# A nanobody against Archaeoglobus fulgidus SRP19

The starting design is a 125-residue nanobody set against a helix and neighbouring strand of the signal recognition particle 19 kDa protein from Archaeoglobus fulgidus.

Target sequence: MKECVVWTVNLDSKKSRAEGRRIPRRFAVPNVKLHELVEACKELGLKFRAEEKKYPKSWWEEGGRVVVEKRGTKTKLMIELARKIAEIREQKREQKKDKKKKKK

Starting design: DVQLVESGGGLVQPGGSLRLSCAASGFTLSDYDNGWFRQAPGKEREFIGAIFGGNDSLYYAVSEKGRFTISRDNSKNTLYLQMNSLRPEDTAVYYCAAVSKYSARDIFRGRMDYWGQGTLVTVSS

Folding the sequences together gives this model.
């Protein structure tokens, strides 16, 4: 089975393509965290291996990557992962109701 | 009766290797997400890594740089932690733990359903 590497920054709408975003901004999600990427992989039933790592151009932030089984093209997989992250965030927002504190 | 029992700890020299085992009874490990944690004297419990139920996906914390490997033998209902290139800083009580289908965030926050009693690893000359 083919594998590919997806970094949190690859899916992040707050990053430019030069900074590491690899999908169109309209499909991306702001401030992607590794645990969100991991949860998305789990919900999609993908086999993966995750590592916490700092991306060079975002050294001050926690981040990481997954080595994940490739289903379809890498771009389609990344868009699907970003969509799943957004879905999970919405589910958690609905469960909490009163507020979702957002750091600035 | 649910139980997790760690074994394989002991005294080892720096640079040495140990393989820890975690035998489960009363439930099937592969139906759960399983993790290894450790707690050094005077420190908070630290997440080492996890193997997820279903398809054996893996998650490793940053600090280990590939020295530790997690695996599970489903036929023996046993979780393993292979530790290589051990250092004095690895001295700690090592715990295995299991949680049913929660988010990955629950695992590294230590929100687990079952914990073992721990096995001591001492790395010293």
């Amino acid at each position: 089975m083919k594998e590919c590497v997806v970094w949190t920054v690859n899916l992040d709408s707050k990053k430019s393509r030069a900074e590491g975003r690899r999908i169109p901004r309209r499909f991306a999600v702001p401030n992607v965290k590794l645990h969100e990427l991991v949860e998305a992989c789990k919900e999609l039933g993908l086999k993966f291996r995750a590592e916490e790592k700092k991306y060079p151009k975002s050294w001050w932030e926690e981040g990481g990557r997954v080595v994940v089984e490739k289903r379809g093209t890498k771009t389609k997989l990344m868009i699907e992962l970003a969509r799943k992250i957004a879905e999970i965030r919405e589910q958690k927002r609905e469960q909490k109701k009163d507020k979702k504190k957002k750091k600035k | 009766d649910v139980q997790l029992v760690e074994s394989g700890g002991g005294l080892v020299q720096p640079g040495g290797s140990l393989r820890l085992s975690c035998a489960a009874s009363g439930f099937t490990l592969s139906d759960y997400d399983n993790g290894w944690f450790r707690q050094a004297p005077g420190k908070e419990r630290e997440f080492i890594g996890a193997i997820f139920g279903g398809n054996d996906s893996l998650y490793y914390a940053v600090s280990e740089k590939g020295r530790f490997t997690i695996s599970r033998d489903n036929s023996k209902n046993t979780l393993y932690l292979q530790m290589n290139s051990l250092r004095p800083e690895d001295t700690a009580v090592y715990y295995c733990a299991a949680v049913s289908k929660y988010s990955a965030r629950d695992i590294f926050r230590g929100r687990m359903d079952y914990w073992g009693q721990g096995t001591l690893v001492t790395v010293s000359s």

All structures and outcomes here are computed predictions, unverified by measurement. Numbering is sequential along each chain and follows no antibody scheme.

The binder's CDR2 and adjoining framework run along the target strand, with Leu58 and Tyr60 pairing backbone to backbone with it. On the target helix, Lys42 meets Asp33 of CDR1, and His35 meets Phe108 of CDR3. This design is the current lead at the outset.

1. Gly53 to Pro changes a CDR2 residue with no steady target contact. Predicted affinity falls relative to the current lead. The proline grazes target Lys42, and although backbone hydrogen bonds appear elsewhere, binder Tyr59 loses its hold on target Glu52. The rigid ring may shift how the loop sits.

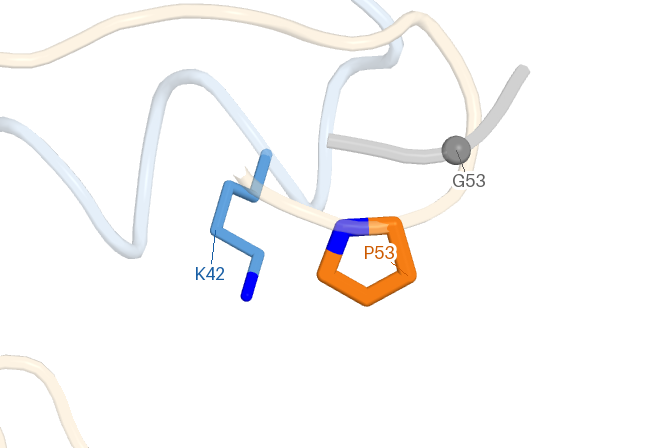
Gly53 to Pro near target Lys42, with the old side chain gray, the new one orange and target residues blue. Here and below, any dashes link polar atoms that lie close in one sampled model; some don't hold up in repeat predictions, and the text doesn't count them.

2. Asn55 to Val replaces a CDR2 amide that hydrogen-bonds to the target's Leu46 backbone and rests against Lys47. In the model, this seems to hurt binding badly. No reliable pose emerges, plausibly because valine's side chain cannot make that hydrogen bond.

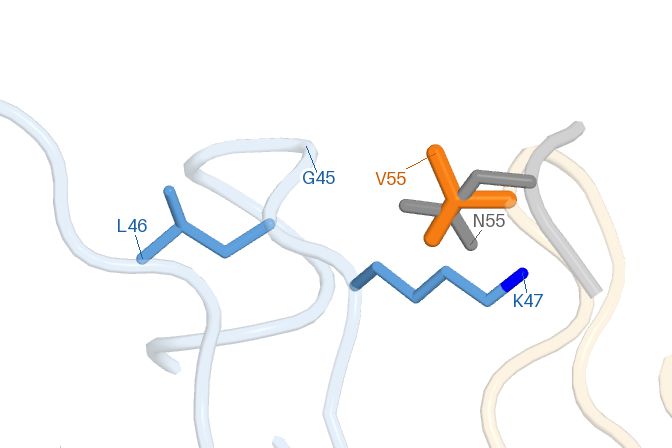
Asn55 to Val beside target Gly45, Leu46 and Lys47.

3. Phe52 to Ala and Tyr59 to Val come together in CDR2. The phenylalanine lies against target Val38, Lys42 and Phe48, while the tyrosine covers Leu34, Ala50 and Glu52, hydrogen-bonding to the last. The pair is predicted to weaken binding greatly, and the binder cannot be placed with confidence. Both rings span helix and strand, so smaller residues probably leave gaps, though the two effects cannot be separated.

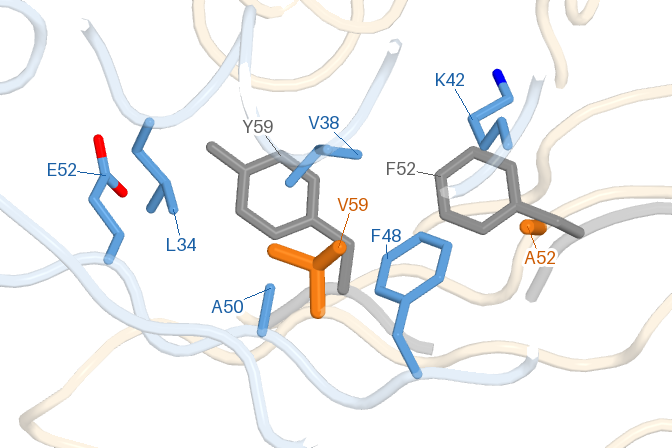
Phe52 to Ala and Tyr59 to Val among target Leu34, Val38, Lys42, Phe48, Ala50 and Glu52.

4. Asp33 to Gln alters the binder's salt-bridge partner for target Lys42. Computed affinity decreases against the current lead. Glutamine still hydrogen-bonds to the lysine, but binder Phe52 loses contact with it, while CDR3 gains some packing on the helix. A neutral hydrogen bond is probably a poor substitute for the charge pair.

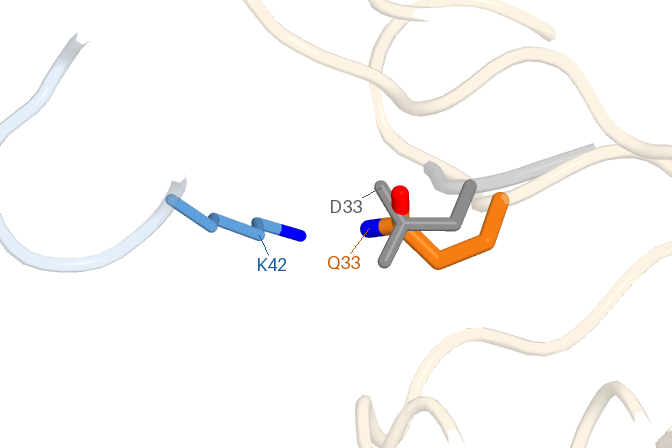
Asp33 to Gln beside target Lys42.

5. Arg105 to Leu changes a CDR3 residue that has no consistent partner on the target. The mutation seems to help predicted binding, and this design becomes the current lead. Leucine settles against target His35, likely offering the ring a nonpolar surface that the flexible, charged arginine does not.

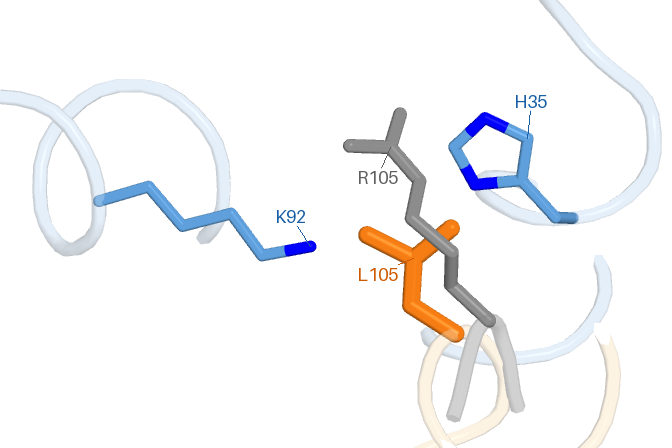
Arg105 to Leu with target His35 and Lys92.

6. Ser57 to Val replaces a CDR2 serine that sits against target Phe48 and hydrogen-bonds to its backbone. This sharply weakens modelled binding, leaving no dependable pose. Valine has no hydroxyl to make the bond, and its branch may also crowd the strand.

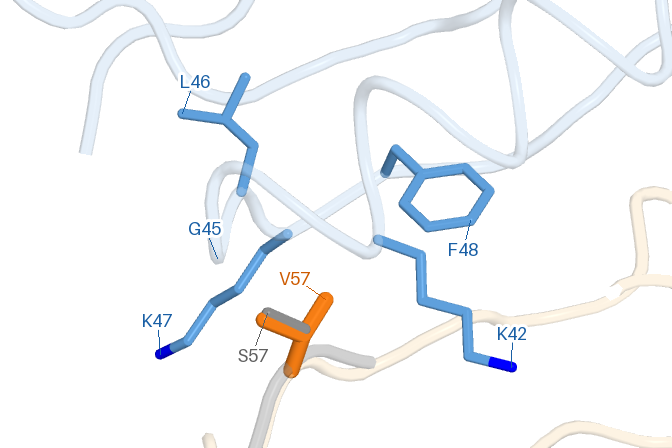
Ser57 to Val near target Lys42 and Gly45 through Phe48, with the old binder overlaid on the new pose.

7. Ser57 to Asp puts a carboxylate at the same contact with target Phe48. Expected affinity drops far below that of the current lead, and the pose is again uncertain. Serine probably donates its hydrogen bond to a backbone carbonyl, which a charged aspartate cannot do.

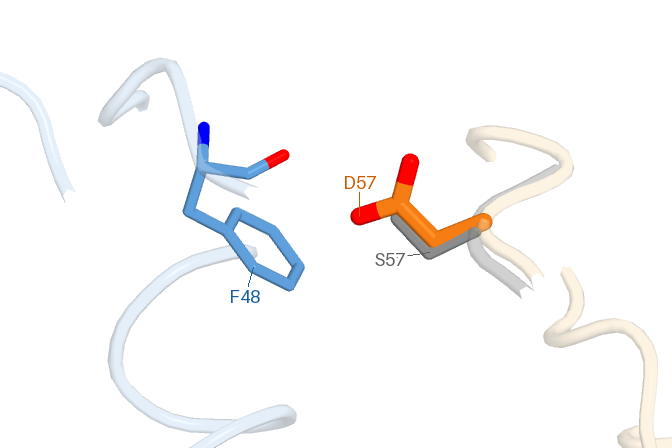
Ser57 to Asp near target Phe48, with the old binder overlaid on the new pose.

8. Leu58 to Ile is paired with Tyr102 to Asp. The leucine makes backbone bonds with target Phe48 and Ala50 and leans on Arg49, whereas the CDR3 tyrosine has no steady contact. Together they seem to hurt computed binding severely. Ile58 keeps the backbone bonds but leaves Arg49, and binder Tyr60 loses a backbone bond to target Glu52, although CDR3 gains contacts. Either branching beside the paired backbone or the new charge could be responsible.

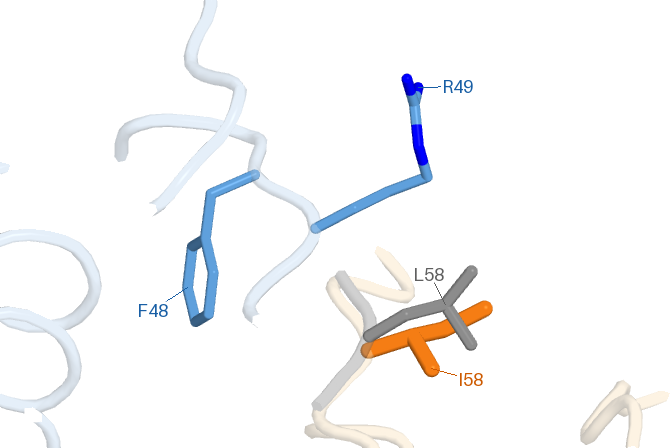
Leu58 to Ile beside target Phe48 and Arg49.

9. Ala104 to His enlarges a CDR3 residue that only brushes target Val38, Glu39 and Lys42. Predicted binding is essentially unchanged, so alanine stays. Histidine hydrogen-bonds to Glu39, but an exposed bond may gain little over contact with water. Binder Lys65 also approaches the like-charged target Arg65, possibly offsetting any benefit.

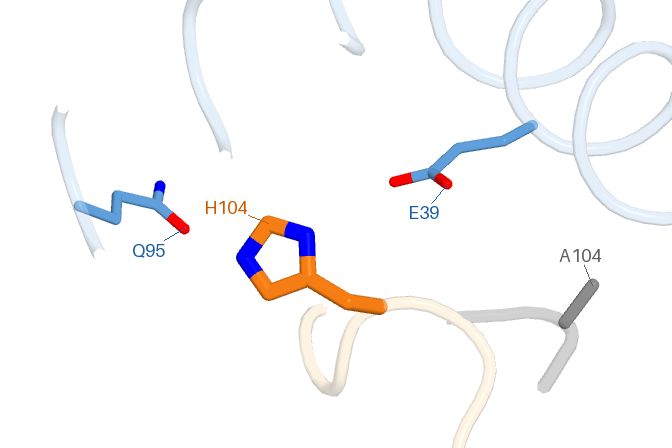
Ala104 to His with target Glu39 and Gln95, the old binder overlaid on the new pose.

10. Ser57 to Gly removes the binder side chain that meets target Phe48 and its backbone. Modelled affinity is far lower than the current lead's, with no convincing pose. Glycine cannot crowd anything, so the missing hydroxyl is the simplest explanation shared with valine and aspartate.

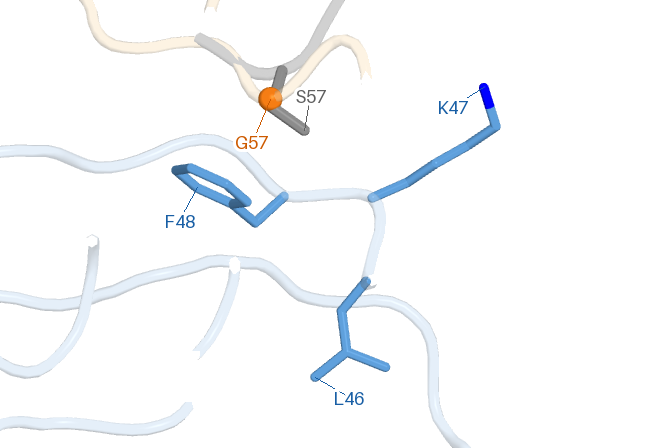
Ser57 to Gly beside target Leu46, Lys47 and Phe48.

11. Tyr102 to Gly removes a CDR3 ring with no stable target contact. It seems not to matter for predicted binding and is not carried forward. The glycine backbone bonds to target Lys42 and other contacts form, while binder Tyr59 and Phe108 let go of target Glu52 and His35, respectively. The ring looks dispensable, so its loss alone is unlikely to explain design 8.

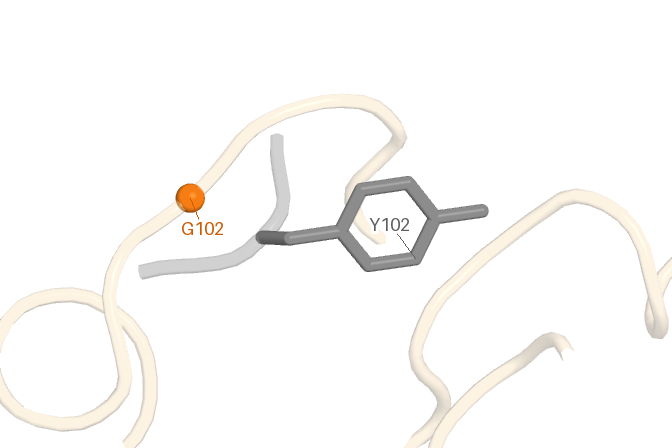
Tyr102 to Gly, with the old binder overlaid on the new pose and no target residue near enough to draw.

12. Ala104 to Val and Phe108 to Glu arrive together in CDR3. The alanine skims target Val38, Glu39 and Lys42, and the phenylalanine rests on His35. The pair strengthens computed binding, and both join Leu105 in the current lead. Val104 fits against target His35, Val38 and Glu39, with a backbone hydrogen bond to Glu39, and CDR2 gains bonds to target Leu46 and Lys47. Glu108, however, lies near the like-charged target Glu52. Better helix packing may outweigh that repulsion, but neither mutation is tested alone.

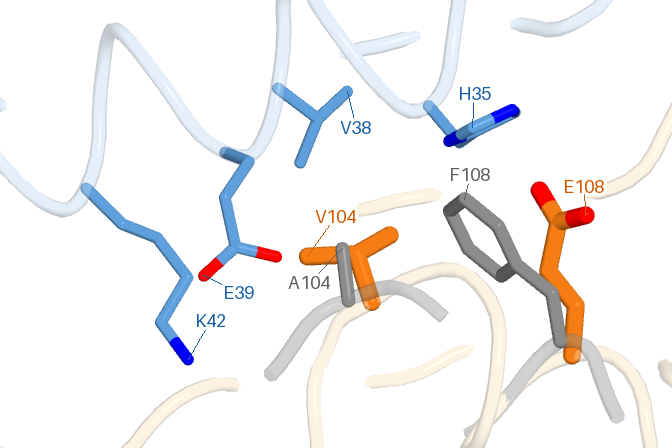
Ala104 to Val and Phe108 to Glu with target His35, Val38, Glu39 and Lys42.

13. Asn55 to Asp swaps amide for acid at a binder residue now hydrogen-bonded to target Leu46 and Lys47. Predicted affinity falls steeply from the current lead, and no trustworthy pose remains. Aspartate keeps the shape but, like valine, lacks a side-chain donor, suggesting that the amide's bond to the Leu46 backbone matters.

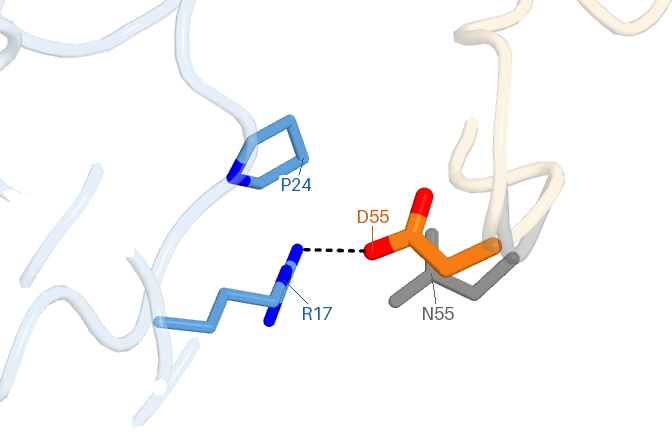
Asn55 to Asp with target Arg17 and Pro24, the old binder overlaid on the new pose.

14. Glu108 to Leu replaces the binder carboxylate near target Glu52. This seems to help modelled binding, and the design becomes the current lead. Leucine makes only glancing contact with target His35, so the gain probably owes more to relieving repulsion than to new packing.

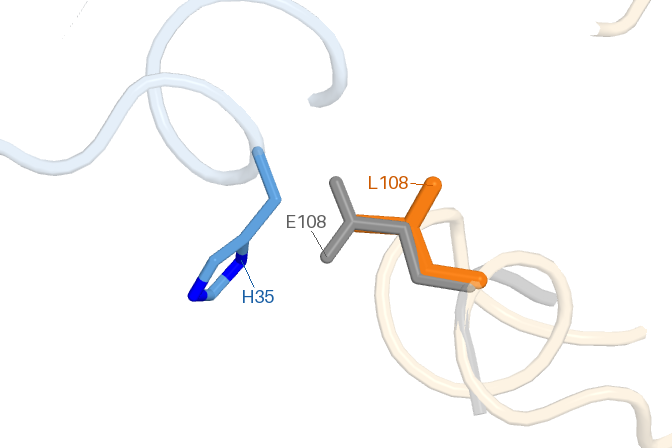
Glu108 to Leu near target His35.

Design 14 is the best overall, differing from the start by Ala104 to Val, Arg105 to Leu and Phe108 to Leu. It is predicted to bind far better than the starting design, with a confidently modelled interface.

Final design: DVQLVESGGGLVQPGGSLRLSCAASGFTLSDYDNGWFRQAPGKEREFIGAIFGGNDSLYYAVSEKGRFTISRDNSKNTLYLQMNSLRPEDTAVYYCAAVSKYSVLDILRGRMDYWGQGTLVTVSS

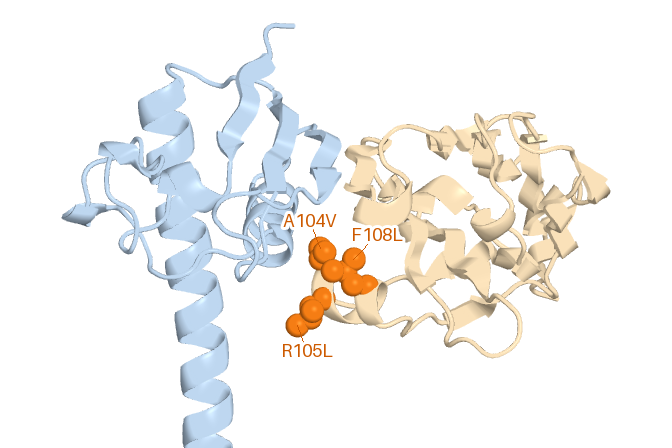
The final complex, with the target pale blue, the binder pale orange and side chains that differ from the start as orange spheres.

Against this target, the predictions favor a binder that pairs with the strand through Leu58 and Tyr60 and spans strand and helix with the aromatic Phe52 and Tyr59. They favor an amide at binder position 55 and a small hydroxyl at 57 for the target backbone, and an acid at 33 for target Lys42. In CDR3 they favor aliphatic residues at 104 and 105 around target His35, with the evidence clearer for 105, and a nonpolar residue at 108. They argue against proline at 53, shrinking both aromatics together, removing the donors at 55 or 57, and placing negative charge near target Glu52.